Designing a minibinder against a putative restriction endonuclease

The surface covered by the binder combined a hydrophobic patch, a β-strand and neighbouring loops carrying charged and polar side chains. It belonged to a putative restriction endonuclease domain-containing protein from Lachnospiraceae. The 69-residue starting binder laid its first helix across the patch and met the strand and loops with its own strands. All structures and outcomes described here were computed, and none was measured.

Target sequence: MFMENIDYKYAKDSDDYLEPDIIICCDRNKIRGNSYYGTPKFVAETLSPSTAKRDRGVKKDIYEASGVEEYGIVSPMERAVEIYYLKYGRYEIEESYILDDDETSEHYNLKQEITLWAFPVTMTLEDIFVF

Starting binder: MSKKEKVLLKLFLILLKAVAKINKIEGFEKSDNRYRIDSKDGIPIIFFGIEGVEDKLEKLIIKYKKIYN

The two are predicted to dock like this:
């Protein structure tokens, strides 16, 4: 059975790849078969307990080193969004949001807006985490 | 669906609506339970997959294409 997600081929010297949960590709000429050989403009990973360490560690390092300009990490369990932006070759966390479990908390804000840099779309914590 | 899958679907729908409004949808391809969404200029191209929501996703892609194209 094939994987139908596109393989991001980030390595020049190997067949190493990642298959991000969400990928925005901006160079159609770099799509070959089920692989993307360009640098994605945006990648997002949606955490699970089994992947969280890699998504915040080695995957983040790979996206950083290969030049992905914006990397989103979304935690369903924590109801949190972390967004890293590539600045001078390094990721800096610019946005960190959490939808608090305590509705009486001063930090409880369903309408907290999040706007992506690479693709100008605005969403709220309610849009992402309330089903 | 798991919480991960529900959140991923929410993110995809937000991006889909934005692409439909801003870039217009040219078309989409489905293989198994995965989607490739092509905008009218071929930029951006979004890849996404979730099991069990295929009919709903296809109807929504067609709807947004009709509304915004």
């Amino acid at each position: 059975m094939f994987m139908e997600n596109i393989d991001y081929k980030y390595a020049k010297d190997s067949d190493d790849y990642l298959e991000p949960d969400i990928i925005i590709c901006c160079d159609r000429n770099k799509i070959r078969g089920n692989s993307y050989y360009g640098t994605p403009k945006f990648v997002a990973e949606t955490l699970s307990p089994s992947t969280a360490k890699r998504d915040r560690g080695v995957k983040k390092d790979i996206y950083e080193a290969s030049g992905v300009e914006e990397y989103g990490i979304v935690s369903p369990m924590e109801r949190a969004v972390e967004i890293y932006y590539l600045k001078y070759g390094r990721y800096e966390i610019e946005e960190s949001y959490i939808l608090d479990d305590d509705e009486t908390s001063e930090h409880y804000n369903l309408k907290q807006e999040i706007t992506l840099w690479a693709f100008p779309v605005t969403m709220t914590l309610e849009d992402i985490f309330v089903f | 669906m798991s919480k991960k899958e529900k959140v991923l679907l929410k993110l995809f729908l937000i991006l889909l609506k934005a692409v439909a409004k801003i870039n217009k949808i040219e078309g989409f391809e489905k293989s198994d339970n995965r989607y490739r969404i092509d905008s009218k200029d071929g930029i951006p191209i979004i890849f996404f997959g979730i099991e069990g929501v295929e009919d709903k996703l296809e109807k929504l892609i067609i709807k947004y294409k009709k509304i915004y194209n």

Each variant was made from, and compared with, the current lead, initially the starting binder. Residues belong to the binder unless assigned to the target.

R36→Y/I46→Y, in the second and third strands, was predicted to diminish binding greatly. Y36 replaced a like-charge encounter with target R28 by a hydrogen bond, and Y46 rested against target R28 and I31. These apparently favorable contacts did not explain the result.

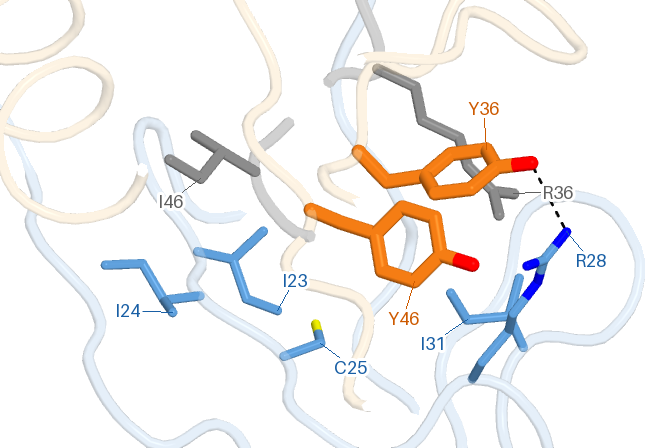
R36→Y/I46→Y near target I23, R28 and I31, with old side chains gray, new ones orange and target residues blue. Each close-up shows one of several predicted models, with close polar atoms joined by dashes; the discussion ignores those that don't recur across predictions.

With K10→M/F47→I, predicted affinity was far lower. In the helix, K10 had hydrogen-bonded to the backbone of target V130, while F47 in the third strand had covered target I6, I23 and C25. The variant could not be placed reliably, so its contacts were unknown.

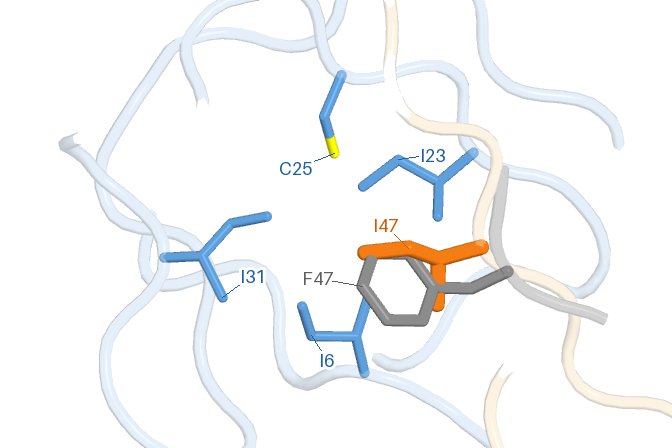
F47→I beside target I6, I23, C25 and I31.

I45→E was predicted to be strongly deleterious. The glutamate formed a salt bridge with target R28, but packing against target I31 and a backbone hydrogen bond to target C25 disappeared as the binder shifted. The charge pair apparently could not replace a hydrophobic side chain that helped seat the third strand.

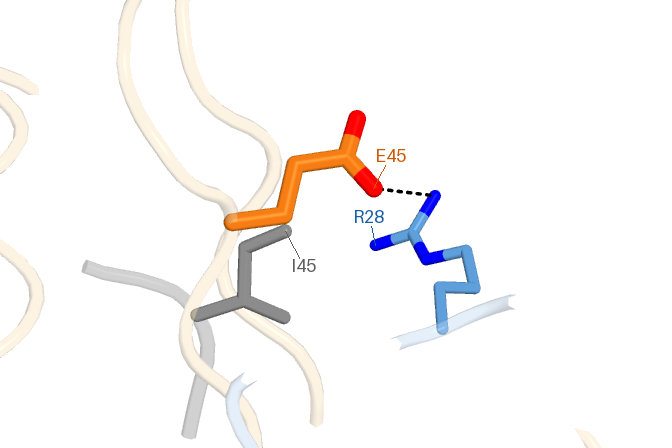
I45→E near target R28, with the old binder overlaid on the new pose.

V7→Y/R34→K lowered predicted affinity sharply. V7 had nestled among target T46, P76, F129 and F131, and R34 had hydrogen-bonded to target N5. No dependable model of the complex emerged. Tyrosine may have been too large for the valine's space, although that edit was not tested alone.

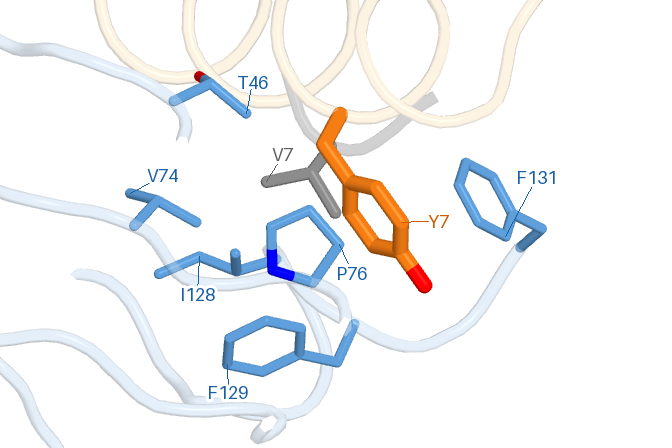
V7→Y among target T46, P76, F129 and F131.

L8→I/R34→G was predicted to diminish binding. I8 kept the leucine's contacts with target D21 and I22 and added target T46, but G34 gave up the hydrogen bond to target N5, and L15 left target I22. Those losses, or glycine's flexibility within a strand, may have been responsible.

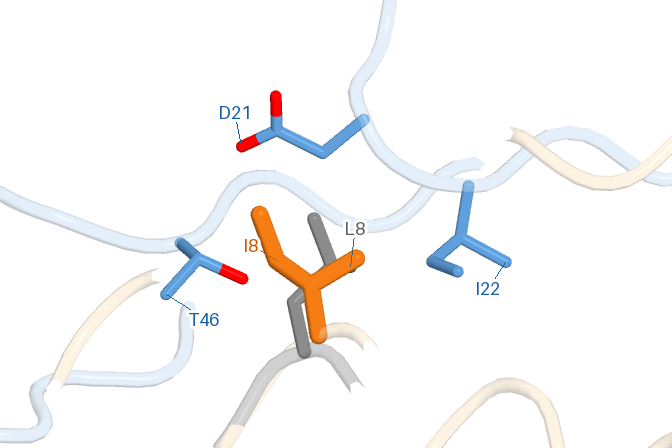
L8→I beside target D21, I22 and T46.

For I46→D, predicted affinity was lower. The isoleucine had only grazed target I23 and I24, and the aspartate met target I6 instead. Neighbouring I45 lost its backbone hydrogen bond to target C25, suggesting that a charge here disturbed strand pairing.

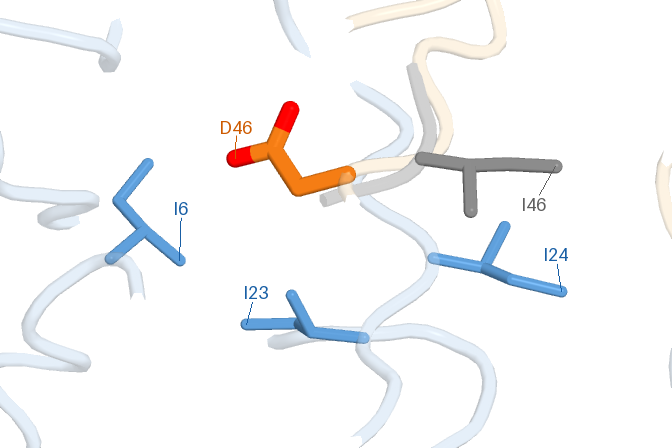
I46→D with target I6, I23 and I24.

The helix edits L8→K/A18→K were predicted to be deleterious. K8 gained a salt bridge to target D21, and K18 a hydrogen bond to the backbone of target P120. However, the binder shifted, positions 8 and 15 left target I22, and I45 unpaired from target C25, which probably outweighed the gains.

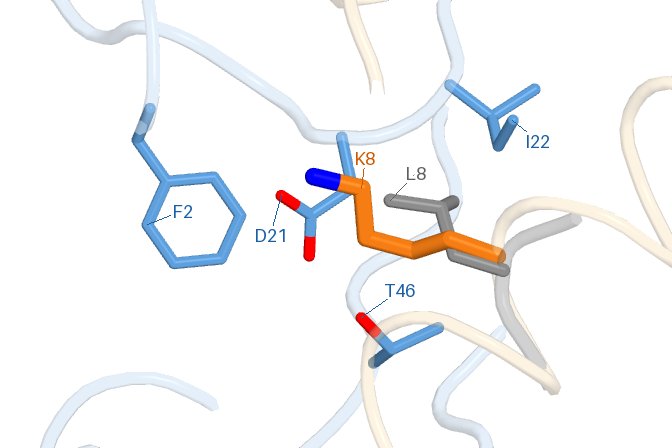
L8→K near target D21, I22 and T46.

P44→T was predicted to boost binding. Proline had leaned on target F119, whereas threonine touched target I31 and took over from I45 the backbone hydrogen bond to target C25. Proline lacks a backbone NH, so replacing it plausibly let the third strand pair more comfortably. E26, D38 and S39 also gained contacts with target R28. This variant became the current lead.

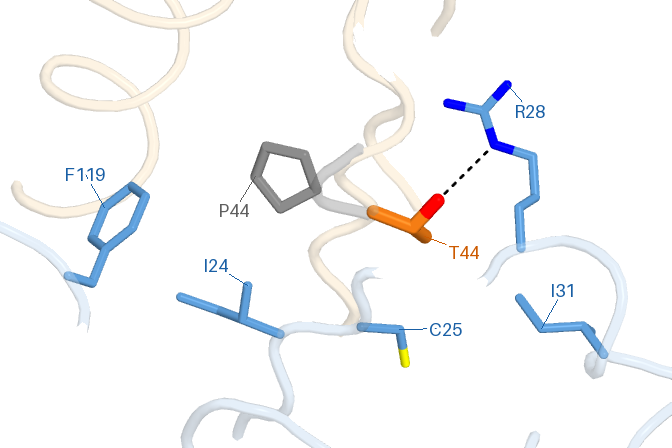
P44→T with target C25, R28, I31 and F119.

K10→L gave lower predicted affinity. Leucine retained contact with target F131 and added target I128, but lost the hydrogen bond to the backbone of target V130. This position seemed to need a polar tip more than extra hydrophobic packing.

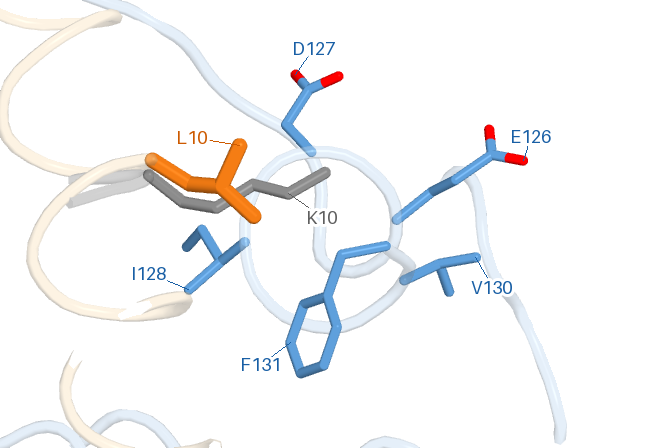
K10→L beside target I128, V130 and F131.

L8→N/I45→L was predicted to be neutral and was not retained. N8 exchanged packing against target I22 for a hydrogen bond to target T46, perhaps an even trade. L45 only skimmed the target strand, where isoleucine had rested on target I24.

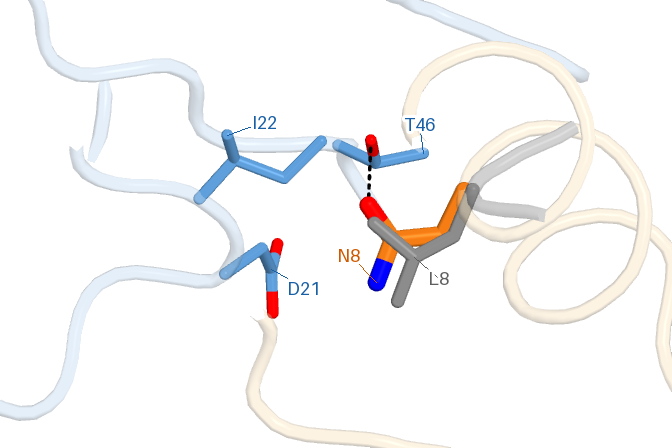
L8→N with target D21, I22 and T46.

A18→Q left predicted affinity about the same, and alanine stayed. Glutamine preserved contact with target F119 and V121 and hydrogen-bonded to the backbone of target P120. Loss of the salt bridge between D38 and target R28 may have offset that bond.

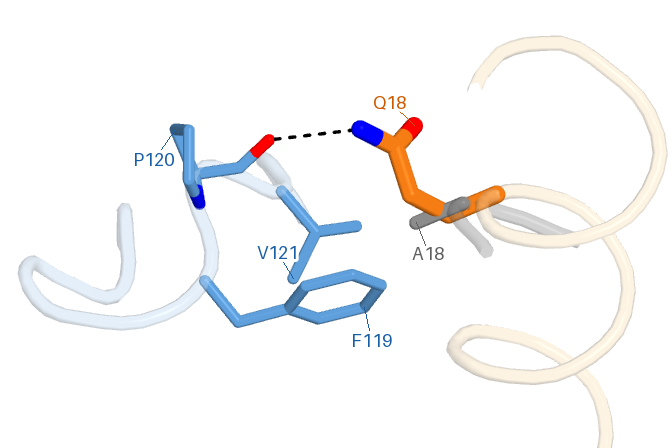
A18→Q against target F119, P120 and V121.

L11→Y was predicted to be neutral, leaving the current lead unchanged. Leucine had touched target V74 and I128, and the larger ring also reached target F42, A44 and M123. Meanwhile L15 lost target I24 and A18 lost target F119, so fuller packing here seemingly came at a cost further along the helix.

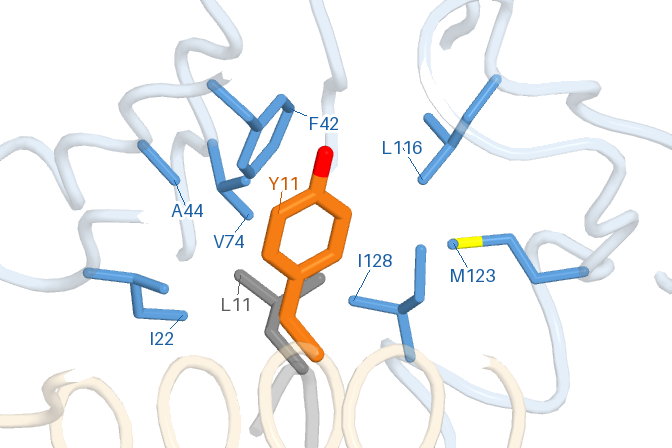
L11→Y among target F42, A44, V74, M123 and I128.

With K6→I/L8→N, predicted affinity hardly moved, and neither edit was kept. I6 lay against target F131 as lysine had, and N8 again hydrogen-bonded to target T46. Nearby packing was reshuffled, with V7 gaining target T46 but losing target F129.

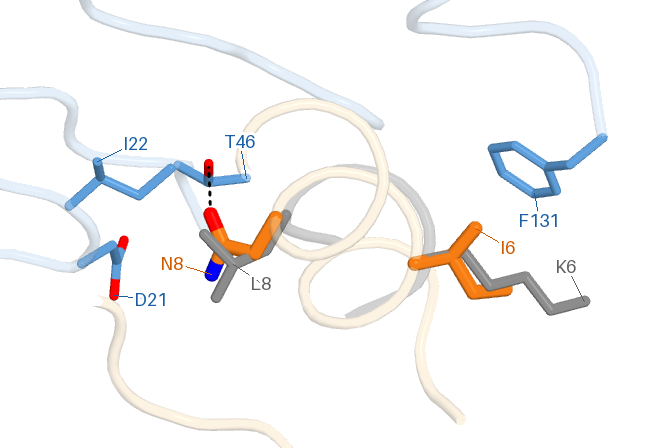
K6→I/L8→N with target D21, I22, T46 and F131.

K10→Q/F48→N was predicted to be beneficial. Q10 hydrogen-bonded to the target backbone at D127 instead of V130 and lay against target I128 and F131. In the third strand, N48 kept the backbone pairing with target D21, trading phenylalanine's packing on target E19 and P20 for contact with target N5 and a hydrogen bond to the backbone of target P20. Both amides appeared suited to exposed backbone, though their contributions could not be separated. The pair joined T44 in the current lead.

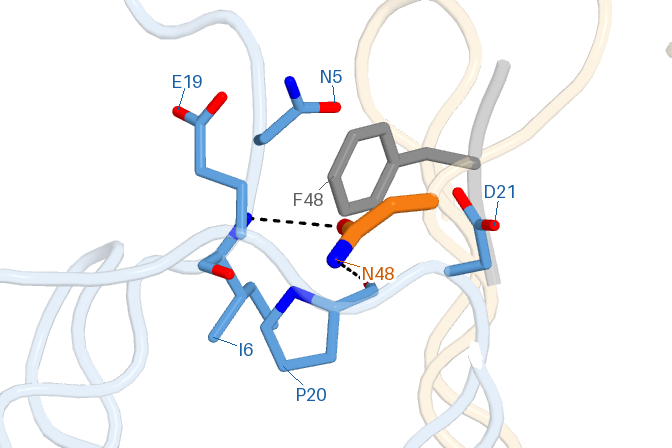
F48→N near target N5, E19, P20 and D21.

R34→K made no appreciable difference to predicted binding and was set aside. Arginine had touched target I6 and hydrogen-bonded to target N34. Lysine instead met target E4 and N5, bonding to the backbone of the former, so one polar attachment apparently substituted for another.

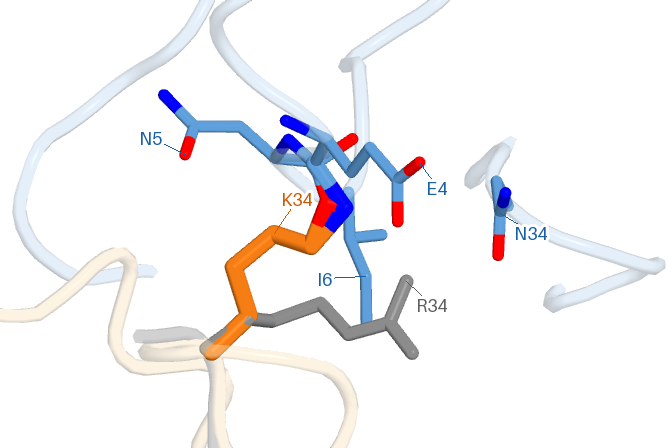
R34→K among target E4, N5, I6 and N34.

K6→L/T44→L was predicted to diminish binding. L6 still touched target F131, and L44 kept the backbone bond to target C25 while adding contact with target I31. The cost may have arisen elsewhere, since E26 lost its salt bridge to target R28 and R34 its hydrogen bond to target N34.

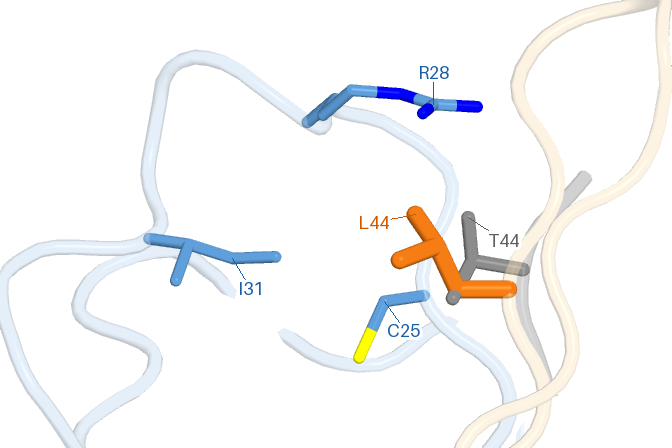
T44→L beside target C25, R28 and I31.

D38→N/F47→L was predicted to be neutral and was not carried forward. N38 stayed against target R28 without the salt bridge, suggesting that this charge pair was dispensable. Position 47 by now only brushed target D21 and I22, with either side chain.

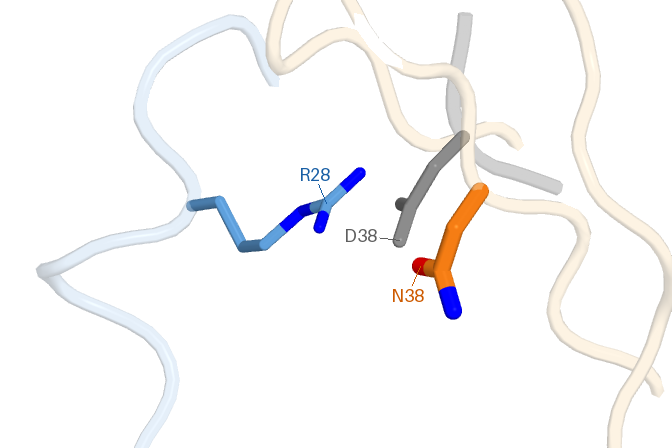
D38→N next to target R28.

For S39→V, in the second strand, predicted affinity was lower. Both residues hydrogen-bonded to target R28 through their backbone. K4 lost contact with target P76 while other contacts appeared, leaving no clear explanation.

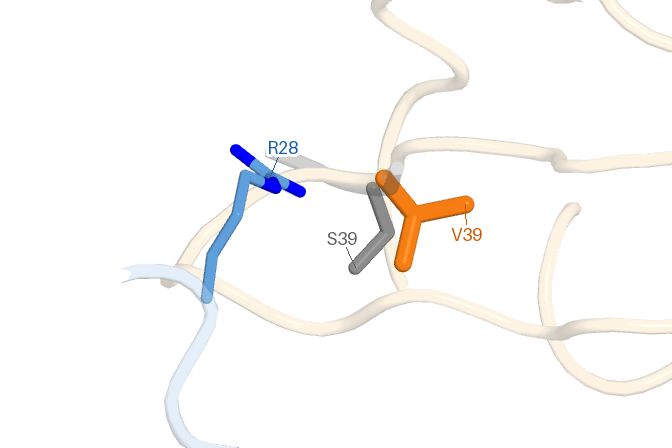
S39→V next to target R28.

The best design overall carried K10→Q/P44→T/F48→N, and its predicted affinity was far higher than that of the starting binder.

Final binder: MSKKEKVLLQLFLILLKAVAKINKIEGFEKSDNRYRIDSKDGITIIFNGIEGVEDKLEKLIIKYKKIYN

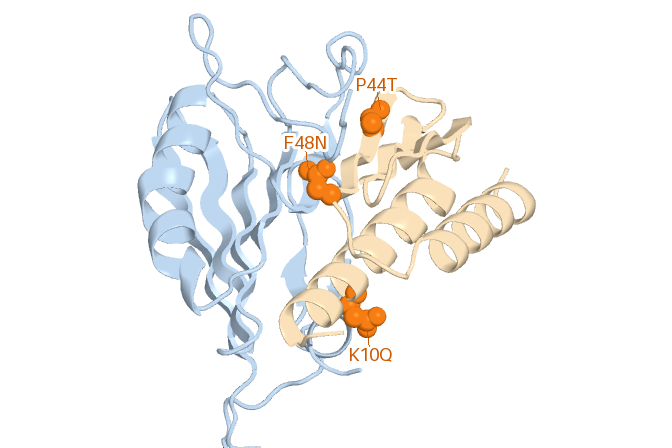
The final complex, with the target pale blue, the binder pale orange and the side chains changed by K10→Q/P44→T/F48→N as orange spheres.

The predictions favor a helix that presents a hydrophobic face to this target: compact V7 against target P76, F129 and F131; L11, I14 and L15 over the region around target I22 and M123; and A18 and V19 against target F119. Tyrosine at 11 and glutamine at 18 fitted without predicted benefit. Position 10 appears to want a polar side chain long enough to reach the target backbone.

Along the third strand, the predictions favor backbone pairing of T44, I46 and N48 with target C25, I23 and D21, respectively, with positions 45 and 46 kept aliphatic. Nearby they favor serine at 39, close to target R28, and accept arginine or lysine at 34. They argue against proline at 44, acidic residues at 45 or 46, leucine at 10, valine at 39 and, less certainly, a bulky ring at 7. New salt bridges brought no predicted gain where strand pairing and hydrophobic packing were lost with them.